# Reading a nanobody interface on a STAS domain, one swap at a time

The target is a STAS domain-containing protein from Nocardioides.

Target sequence: MQERPLSSAYDPDTRTLAFSGTVDETSLDVFRADIAAAGTPVVIDLSDVDYFPSVAIAALIGATRSDDGSASSELLAAEGTVAQRVLRICGLPHRTS

Starting nanobody, with both chains numbered sequentially: QVQLVESGGGLVQPGGSLRLSCVASGFTIGDDIVNWFRQAPGKEREFVAGVILLEDVTYYADSVKGRFTVSRDDAKNTVYLQMNSLKPEDTGVYYCKRFNLDTDVELWGQGTQVTVSS

Predicted complex (target, then binder):
């Protein structure tokens, strides 16, 4: 399987942080750091993420949800993508596009 | 045969507590994602709580946070939902669901009724 390295882009006009590529054990620190640097409120767009394993889901929860489990950021994933399917399966609220 | 079986539901007064069990048989749930959903009469199923078992990470719907807790007993192949400070709005059929990310297999239990009424 060919995997793209993780990258991100932040659009301040829409307050959207868009990720692409692979979120895995080698990129988790960058994934967390990019979310933290964007601040809140932010829309986390996972539409172009190719690989989103359980460690990535756990990192997303830790970076975007309060100690009581409530969300501080909105999640976005295009319908039918890898990340959208994972978010739906996990029961995590998200917007589709 | 693989299955999930919920138990522990019942009738309870507001402010009471119940502990639901989701027992897996025919497979081991140790690296699965397990969710609890509930369905009130006339409403769609709604997410209540989840756990990513391998990462030991729990997450909750806003409506139950601080009142409900997910736990597990790996020796019994069981995930629990401890429900405290129950409200009439918590009434419904509670389902557990398991998903394995490696095999892409989803499994639902049959549900257990929880009724919170004075």
């Amino acid at each position: 399987m060919q995997e793209r390295p993780l990258s991100s882009a932040y659009d301040p006009d829409t307050r959207t942080l868009a990720f692409s590529g692979t979120v895995d054990e080698t990129s988790l620190d960058v994934f967390r750091a990019d979310i933290a640097a964007a601040g809140t409120p932010v829309v986390i767009d996972l539409s172009d993420v190719d690989y989103f394993p359980s460690v990535a889901i756990a990192a997303l929860i830790g970076a975007t949800r309060s100690d009581d489990g409530s969300a501080s950021s909105e999640l976005l994933a295009a319908e039918g993508t890898v990340a959208q399917r994972v978010l739906r399966i996990c029961g995590l609220p998200h917007r589709t596009s | 045969q693989v299955q999930l079986v919920e138990s522990g539901g019942g009738l309870v007064q507001p402010g009471g507590s119940l502990r639901l069990s989701c027992v897996a048989s025919g497979f081991t749930i140790g690296d699965d994602i397990v969710n609890w959903f509930r369905q009130a009469p006339g409403k769609e199923r709604e997410f209540v709580a989840g756990v990513i078992l391998l990462e030991d990470v729990t997450y909750y719907a806003d409506s139950v946070k601080g009142r409900f807790t997910v736990s597990r007993d790996d020796a019994k192949n069981t995930v629990y939902l401890q429900m405290n400070s129950l409200k009439p709005e918590d009434t419904g059929v509670y389902y557990c669901k398991r998903f394995n990310l490696d095999t892409d297999v989803e499994l639902w239990g049959q549900g257990t009724q929880v009724t919170v009424s004075s």

Nothing here was measured in a laboratory: the structures and the effects on binding are all computed predictions.

## CDR2 and CDR3 at the target's surface

The first design makes one swap in CDR2, Glu55Arg. What happens when a negatively charged side chain becomes a longer, positively charged one?

Result: predicted binding is far weaker, and the starting nanobody stays the template. Glu55 hydrogen-bonds to the target's Ser54 and packs against Ser54, Val55 and Ala58. With Arg55 the modelled complex has no reliable placement, so its new contacts cannot be read. Arginine's greater length and positive charge probably suit this small polar spot poorly.

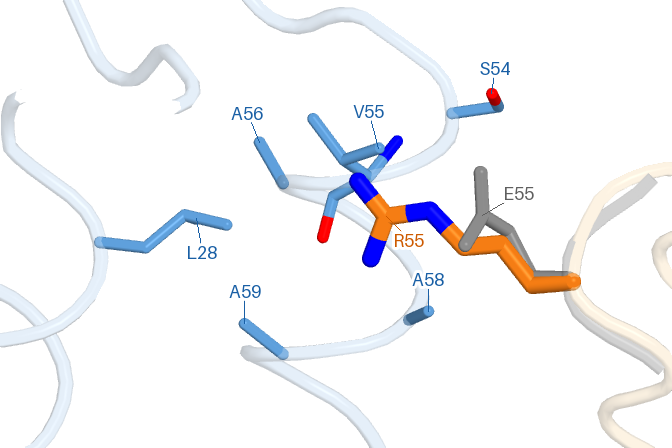
Glu55Arg laid onto the earlier design's pose, with the old side chain gray, the new one orange and the target's Leu28, Ser54, Val55, Ala56, Ala58 and Ala59 blue. The close-ups each come from a single predicted structure, whose polar contacts are dashed; the description keeps to bonds found in a majority of the models.

The next design turns to CDR3 with Leu101Gln. Is a greasy side chain or a polar one of similar size the better neighbor for the target's Ser54?

Result: predicted affinity is higher, and Gln101 is carried forward in the template. Leu101 only packs against Ser54. Gln101 packs on Pro53 instead, and its side chain hydrogen-bonds to the target backbone at Phe52 and Ser54. The likely benefit is that an amide can satisfy polar backbone groups that leucine cannot. Elsewhere, Ile52 gains Ala58 and Glu106 gains Ile89, while Glu55 loses its contacts with Ser54.

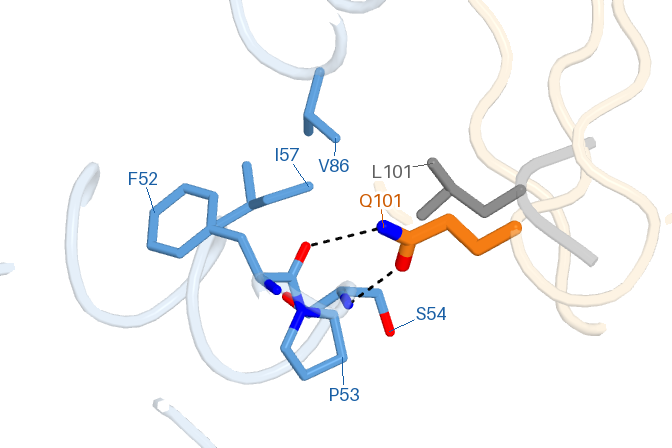
Leu101Gln beside the target's Phe52, Pro53, Ser54, Ile57 and Val86.

Back in CDR2, a design makes the swap Tyr59Arg. Can a long charged chain stand in for an aromatic ring?

Result: the swap is expected to reduce affinity by a large margin, so the template is unchanged. Tyr59 packs on the target's Ile61, Cys90 and Leu92, and its side chain hydrogen-bonds to the backbone of Cys90. The Arg59 complex cannot be placed with confidence. A plausible reason is that arginine gives up the aromatic ring that covers these largely nonpolar residues.

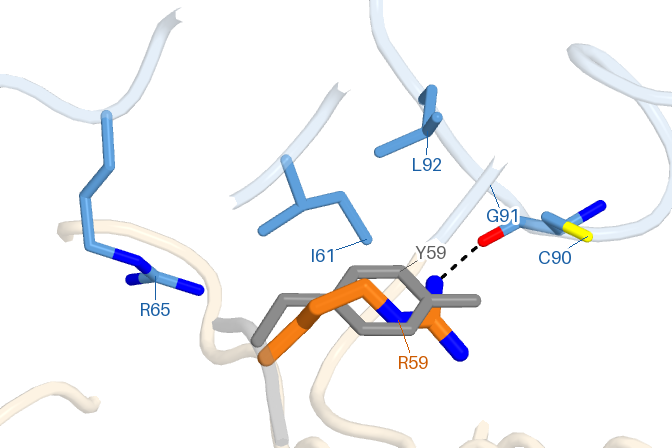
Tyr59Arg beside the target's Ile61, Arg65, Cys90, Gly91 and Leu92.

At the far end of CDR3, a design makes the swap Glu106Arg. How does reversing the charge play out here?

Result: predicted binding is much weaker, and the template stays as it was. Glu106 packs on the target's Ile89; for Arg106, no dependable placement emerges. The target's own Arg85 lies nearby, so repulsion between two positive charges is a reasonable suspicion.

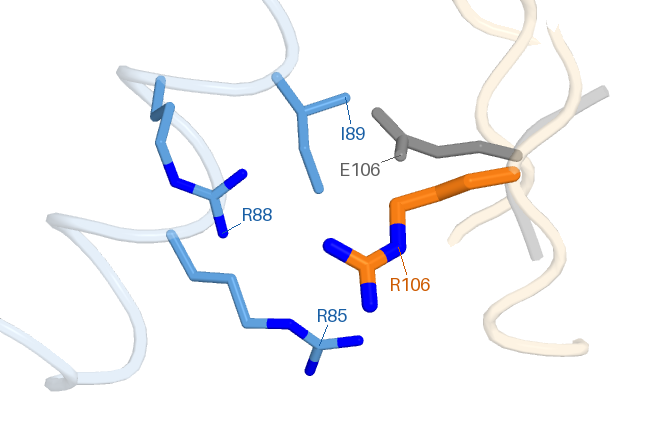
Glu106Arg beside the target's Arg85, Arg88 and Ile89.

## Paired swaps across CDR2 and CDR3

The next design combines Val57Ile + Asp104Ser. One swap enlarges a CDR2 side chain slightly; the other removes a charge from CDR3. Does the pair help?

Result: predicted affinity is lower, and neither swap is kept. Val57 packs on the target's Ala58 and Ile61, whereas Ile57 keeps only Ala58. Asp104 forms a salt bridge with the target's Arg85, and Ser104 holds no lasting contact. Loss of the charge pair may contribute, but the two effects cannot be separated.

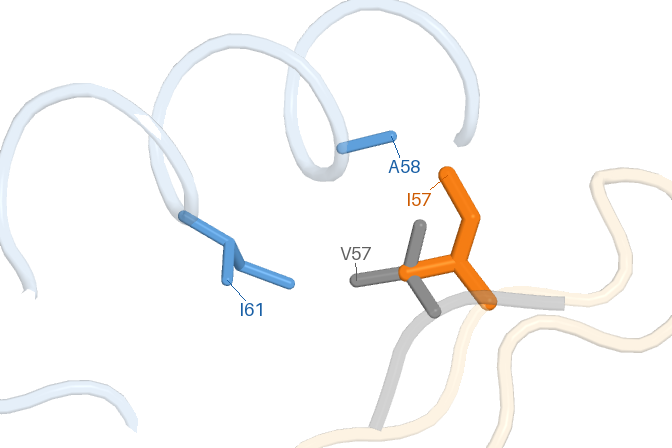
Val57Ile beside the target's Ala58 and Ile61.

Another design pairs Tyr59Ser + Asp104Ser. What if both the ring and the acid give way to small polar side chains?

Result: predicted binding is far weaker, leaving the template unchanged. Tyr59 had covered Ile61, Cys90 and Leu92 and hydrogen-bonded to Cys90's backbone, while Asp104 had paired with Arg85. The modelled complex is too uncertain to show what replaces them. Serine offers neither an aromatic surface nor a charge, a likely handicap, though the shares of the two swaps remain unknown.

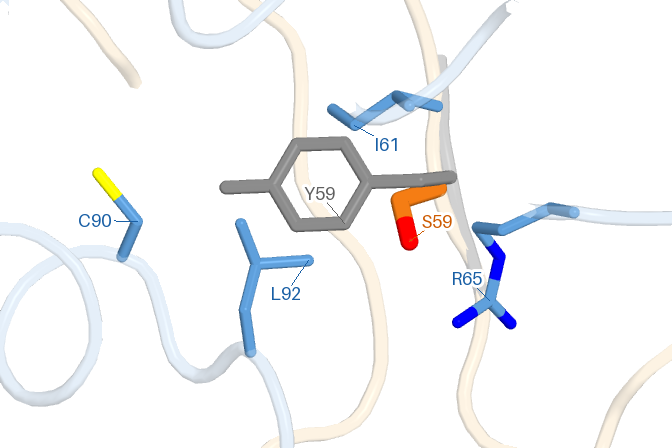
Tyr59Ser laid onto the earlier design's pose, beside the target's Ile61, Arg65, Cys90 and Leu92.

A further design joins Tyr59Asn + Glu106Leu. Can a small amide replace the tyrosine while leucine replaces the acid?

Result: the pair is expected to reduce affinity sharply, and the template does not change. Asn59 keeps Ile61 but loses Cys90 and Leu92, along with the hydrogen bond. Leu106 still packs on Ile89, as Glu106 did. In CDR1, Asn35 also loses its hydrogen bond to Cys90's backbone. The smaller, non-aromatic side chain at 59 is a likely contributor, but the pair does not isolate it.

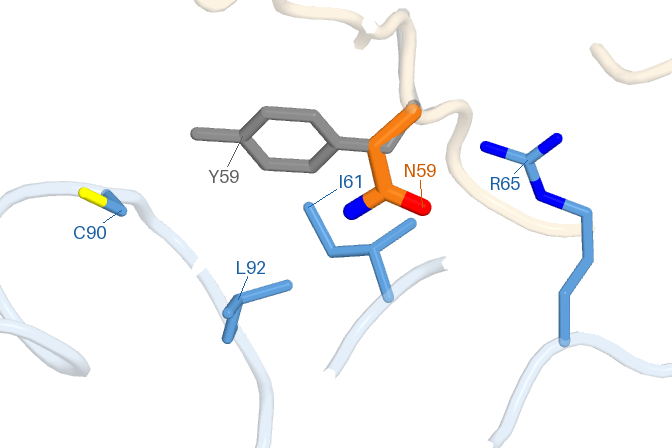
Tyr59Asn beside the target's Ile61, Arg65, Cys90 and Leu92.

## The hydrophobic center

In the middle of CDR3, a design makes the swap Phe99Trp. Is there use for a larger aromatic side chain?

Result: predicted affinity is higher, and Trp99 joins Gln101 in the template. Phe99 packs on the target's Ile89 alone; Trp99 reaches Val86, Ile89 and Cys90. The broader aromatic surface probably accounts for the gain. Glu55 also regains packing against Ser54.

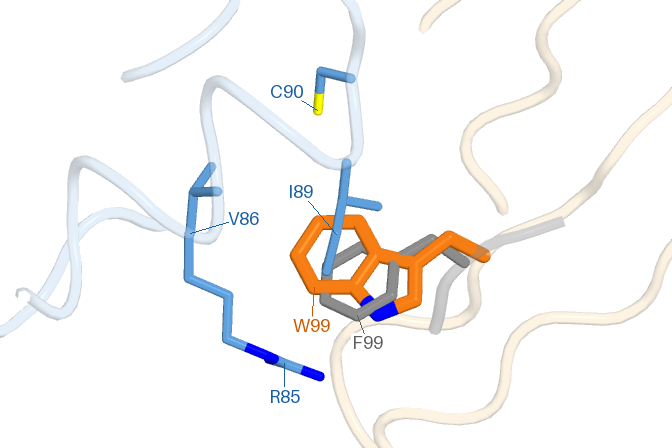
Phe99Trp beside the target's Arg85, Val86, Ile89 and Cys90.

The next design combines Asn35Ile + Ile52Leu, in CDR1 and CDR2. Should a polar side chain give way to a greasy one, while its greasy neighbor changes shape?

Result: predicted binding is stronger, and both swaps are carried forward. Asn35 hydrogen-bonds to Cys90's backbone and packs on Cys90; Ile35 keeps only the packing. Leu52 retains Ile57 and Ala58 but gives up Ser54. Meanwhile Glu55 gains a hydrogen bond to Val55's backbone, and Lys97 now packs on Ile89. A more hydrophobic side chain at 35 may suit this nonpolar center, but the two swaps share the credit.

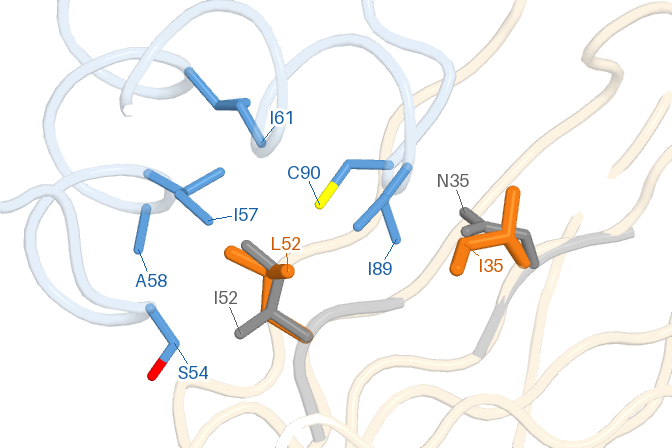
Ile52Leu and Asn35Ile beside the target's Ser54, Ile57, Ala58, Ile61, Ile89 and Cys90.

## CDR3 hydrogen bonds and the CDR1 contact

Position 101 returns in a design with Gln101Pro. What does a rigid, nonpolar side chain do here?

Result: predicted affinity is lower, so Gln101 stays in the template. Its hydrogen bonds to the backbone of Phe52 and Ser54 disappear, as does its packing on Pro53. Pro101 makes only a faint contact with Ser54. Proline's side chain cannot form such hydrogen bonds, which fits the loss.

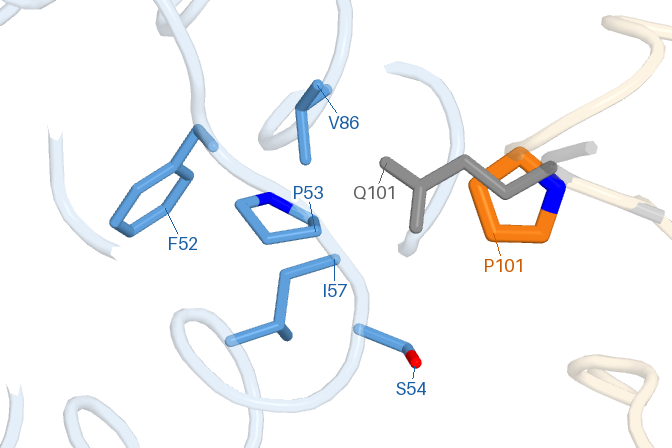
Gln101Pro beside the target's Phe52, Pro53, Ser54, Ile57 and Val86.

At the start of CDR3, a design makes the swap Lys97Val. Would a short nonpolar side chain do better against the target's Ile89?

Result: the swap is expected to reduce affinity, and Lys97 remains. Lys97 packs on Ile89 and its side chain hydrogen-bonds to that residue's backbone; Val97 holds neither contact. Ile33 gains Ser54, Ile35 gains Ile89, and Glu106 forms a salt bridge with Arg85, yet the prediction still falls. Valine is probably too short and lacks the polar group needed.

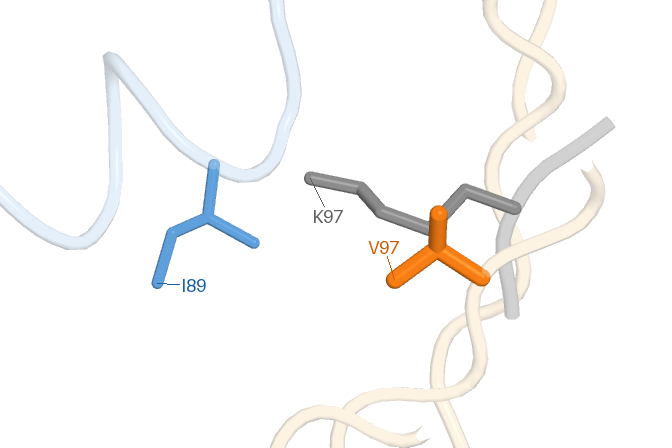
Lys97Val beside the target's Ile89.

The next design combines Ile33Ala + Asp104Asn, trimming a CDR1 side chain and neutralizing a CDR3 acid. How much do bulk and charge matter?

Result: predicted binding is weaker, and the template is kept. Ile33 packs on Cys90, but Ala33 touches nothing consistently. Asp104's salt bridge with Arg85 becomes a slight brush by Asn104 against Arg85 and Ile89. Trp99 gains Ser54, while Gln101 trades its Phe52 and Pro53 contacts for more contact with Ser54. Lost bulk and lost charge are both plausible causes, and the pair cannot rank them.

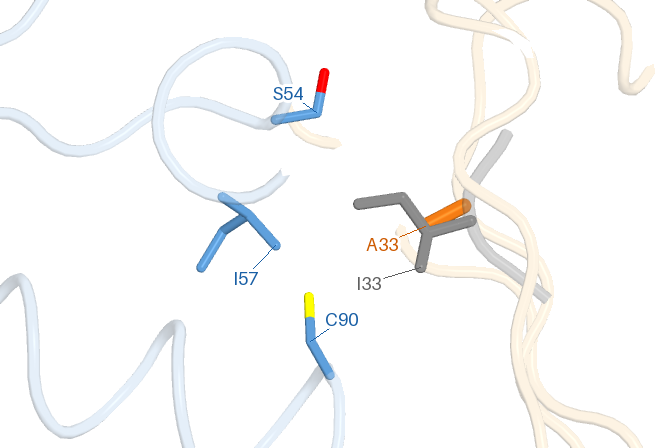
Ile33Ala beside the target's Ser54, Ile57 and Cys90.

Another design makes the swap Gln101Ile. Can a bulkier greasy side chain succeed at this position?

Result: predicted affinity is lower, and Gln101 is retained. Ile101 still packs on Pro53 but loses both backbone hydrogen bonds. New contacts from Leu52 to Ile61 and from Glu106 to Arg85 do not offset the drop. The missing polar group is again the likeliest reason.

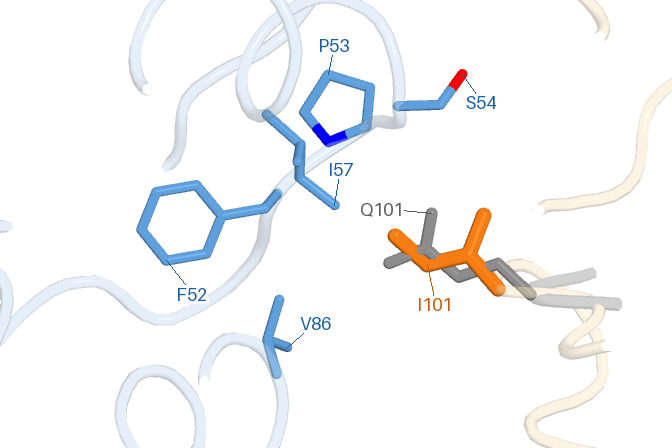
Gln101Ile beside the target's Phe52, Pro53, Ser54, Ile57 and Val86.

## The CDR2 rim near Ser54

A design makes the swap Glu55Gln, removing the charge while nearly preserving the shape. Does the charge itself matter?

Result: predicted affinity is about the same, so the template keeps Glu55. Gln55 still hydrogen-bonds to Ser54 and packs on Ser54, Val55 and Ala58. It loses the hydrogen bond to Val55's backbone, while the nanobody's own backbone at Tyr60 gains one to the target's Arg65. The shared size and polarity probably explain the small effect.

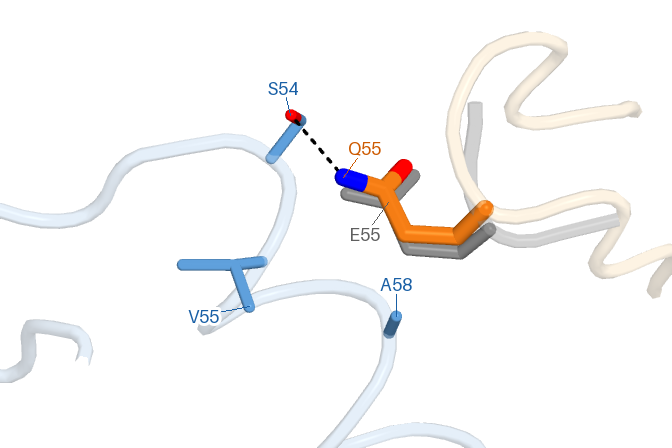
Glu55Gln beside the target's Ser54, Val55 and Ala58.

Next door, a design makes the swap Leu54Thr. What follows from a smaller, more polar side chain?

Result: predicted binding is essentially unchanged, and Leu54 stays. Leu54 only grazes the target's Ser54, and Thr54 has no lasting contact. There was probably little contact to lose.

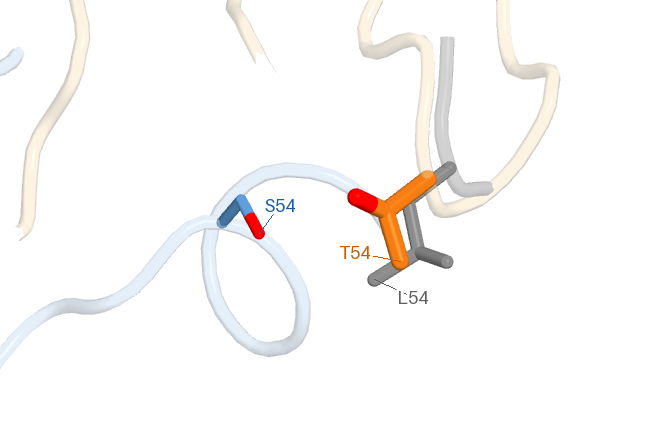
Leu54Thr beside the target's Ser54.

## Larger changes across the loops

The next design combines Ile33Phe + Tyr59Arg. Can a new ring in CDR1 make up for the one removed from CDR2?

Result: predicted affinity is far lower, and the template stands. Phe33 reaches Ser54, Ile57 and Cys90, more than Ile33 did. Arg59 packs on Ile61, Leu92 and Pro93 but loses Cys90, including the backbone hydrogen bond. Phe47 gains Cys90, Ile35 loses it, and Lys97 no longer packs on Ile89. Replacing tyrosine's ring with a charged chain may be costly, but the contacts do not settle which swap matters more.

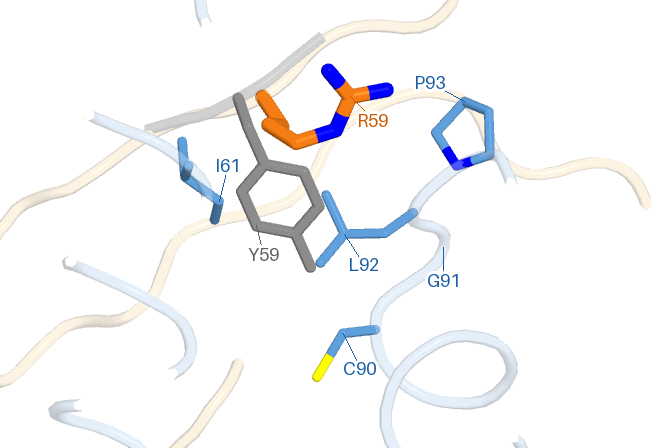
Tyr59Arg beside the target's Ile61, Cys90, Gly91, Leu92 and Pro93.

Another design joins Leu54Lys + Asp104Ile. What happens when the rim gains a charge and CDR3 loses one?

Result: the pair is expected to reduce affinity greatly, and neither swap is adopted. Lys54 and Ile104 both lack steady contacts, so Asp104's salt bridge with Arg85 is gone. Gln101 also loses its hydrogen bond to Phe52's backbone. Isoleucine cannot pair with a positive charge, a likely part of the problem, though Lys54 was not tested alone.

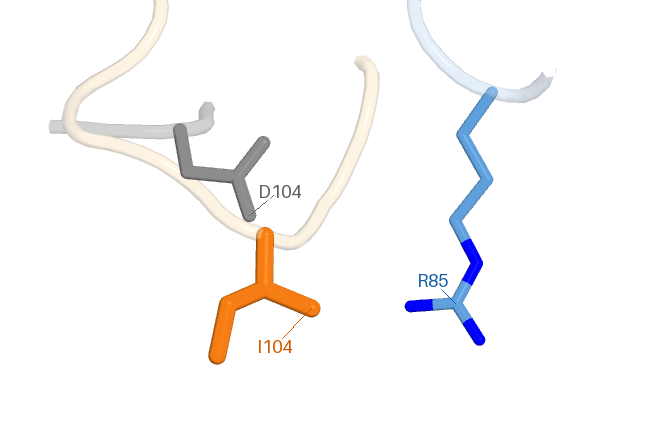
Asp104Ile beside the target's Arg85.

A design then pairs Ile35Tyr + Glu106Tyr. Do two added aromatic rings strengthen the center and its edge?

Result: predicted binding is far weaker, and the template is unchanged. Tyr35 swaps Cys90 for Ile89. Tyr106 still packs on Ile89 and adds a hydrogen bond to Arg85, but Lys97 loses both its contacts with Ile89. The bulk of Tyr35 may disturb the center, although the pair leaves that unproven.

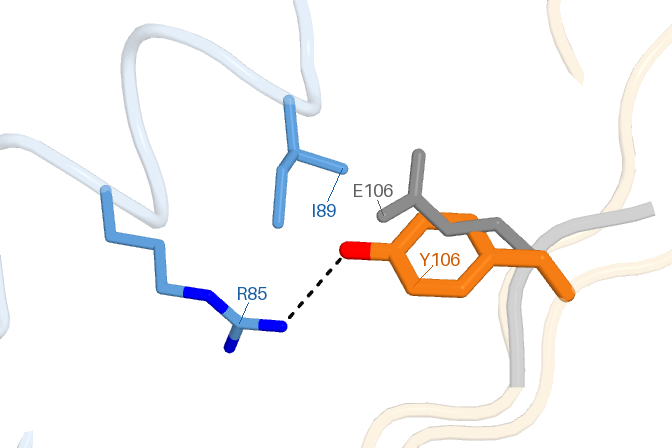
Glu106Tyr beside the target's Arg85 and Ile89.

## What this target wants from a binder

The overall best design carries Asn35Ile, Ile52Leu, Phe99Trp and Leu101Gln, and its predicted affinity is far higher than the starting nanobody's.

Final nanobody sequence: QVQLVESGGGLVQPGGSLRLSCVASGFTIGDDIVIWFRQAPGKEREFVAGVLLLEDVTYYADSVKGRFTVSRDDAKNTVYLQMNSLKPEDTGVYYCKRWNQDTDVELWGQGTQVTVSS

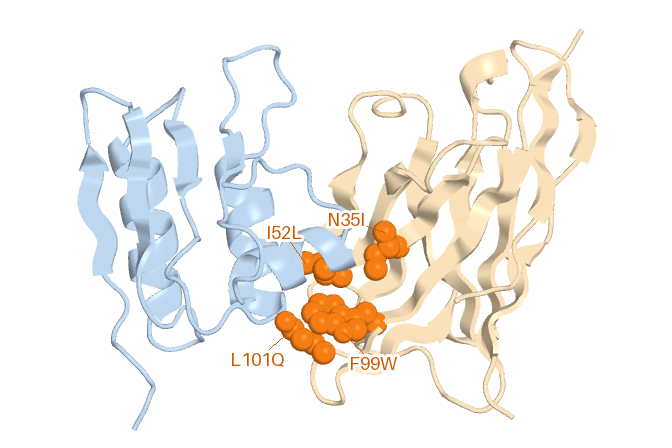
The whole final complex, with the target pale blue, the binder pale orange and the side chains that differ from the start shown as orange spheres.

The predictions favor a greasy center with polar contacts around it. Trp99 should be large and aromatic to cover the target's Val86, Ile89 and Cys90. Tyr59 looks hard to replace: arginine alone is sharply worse, and designs with serine, asparagine or arginine there fare badly in pairs too. Ile35 and Leu52 work well together, but their separate value is unknown. Ile33 appears to want moderate hydrophobic bulk, again judged only from pairs.

Around that center, Gln101 is favored over leucine, proline and isoleucine, consistent with a need to hydrogen-bond to the target's backbone. Lys97 should keep its length and polar end. Position 55 accepts glutamate or glutamine, but not arginine. Asp104 is best kept as a partner for Arg85, though every swap there came with another. Glu106 should not become arginine; leucine and tyrosine were tried only in poor pairs.

Position 54 tolerates threonine and offers little to build on. The main things to avoid are positive charge at 55, 59 or 106, and nonpolar replacements at 97 or 101. New contacts elsewhere did not rescue designs that lost these established ones.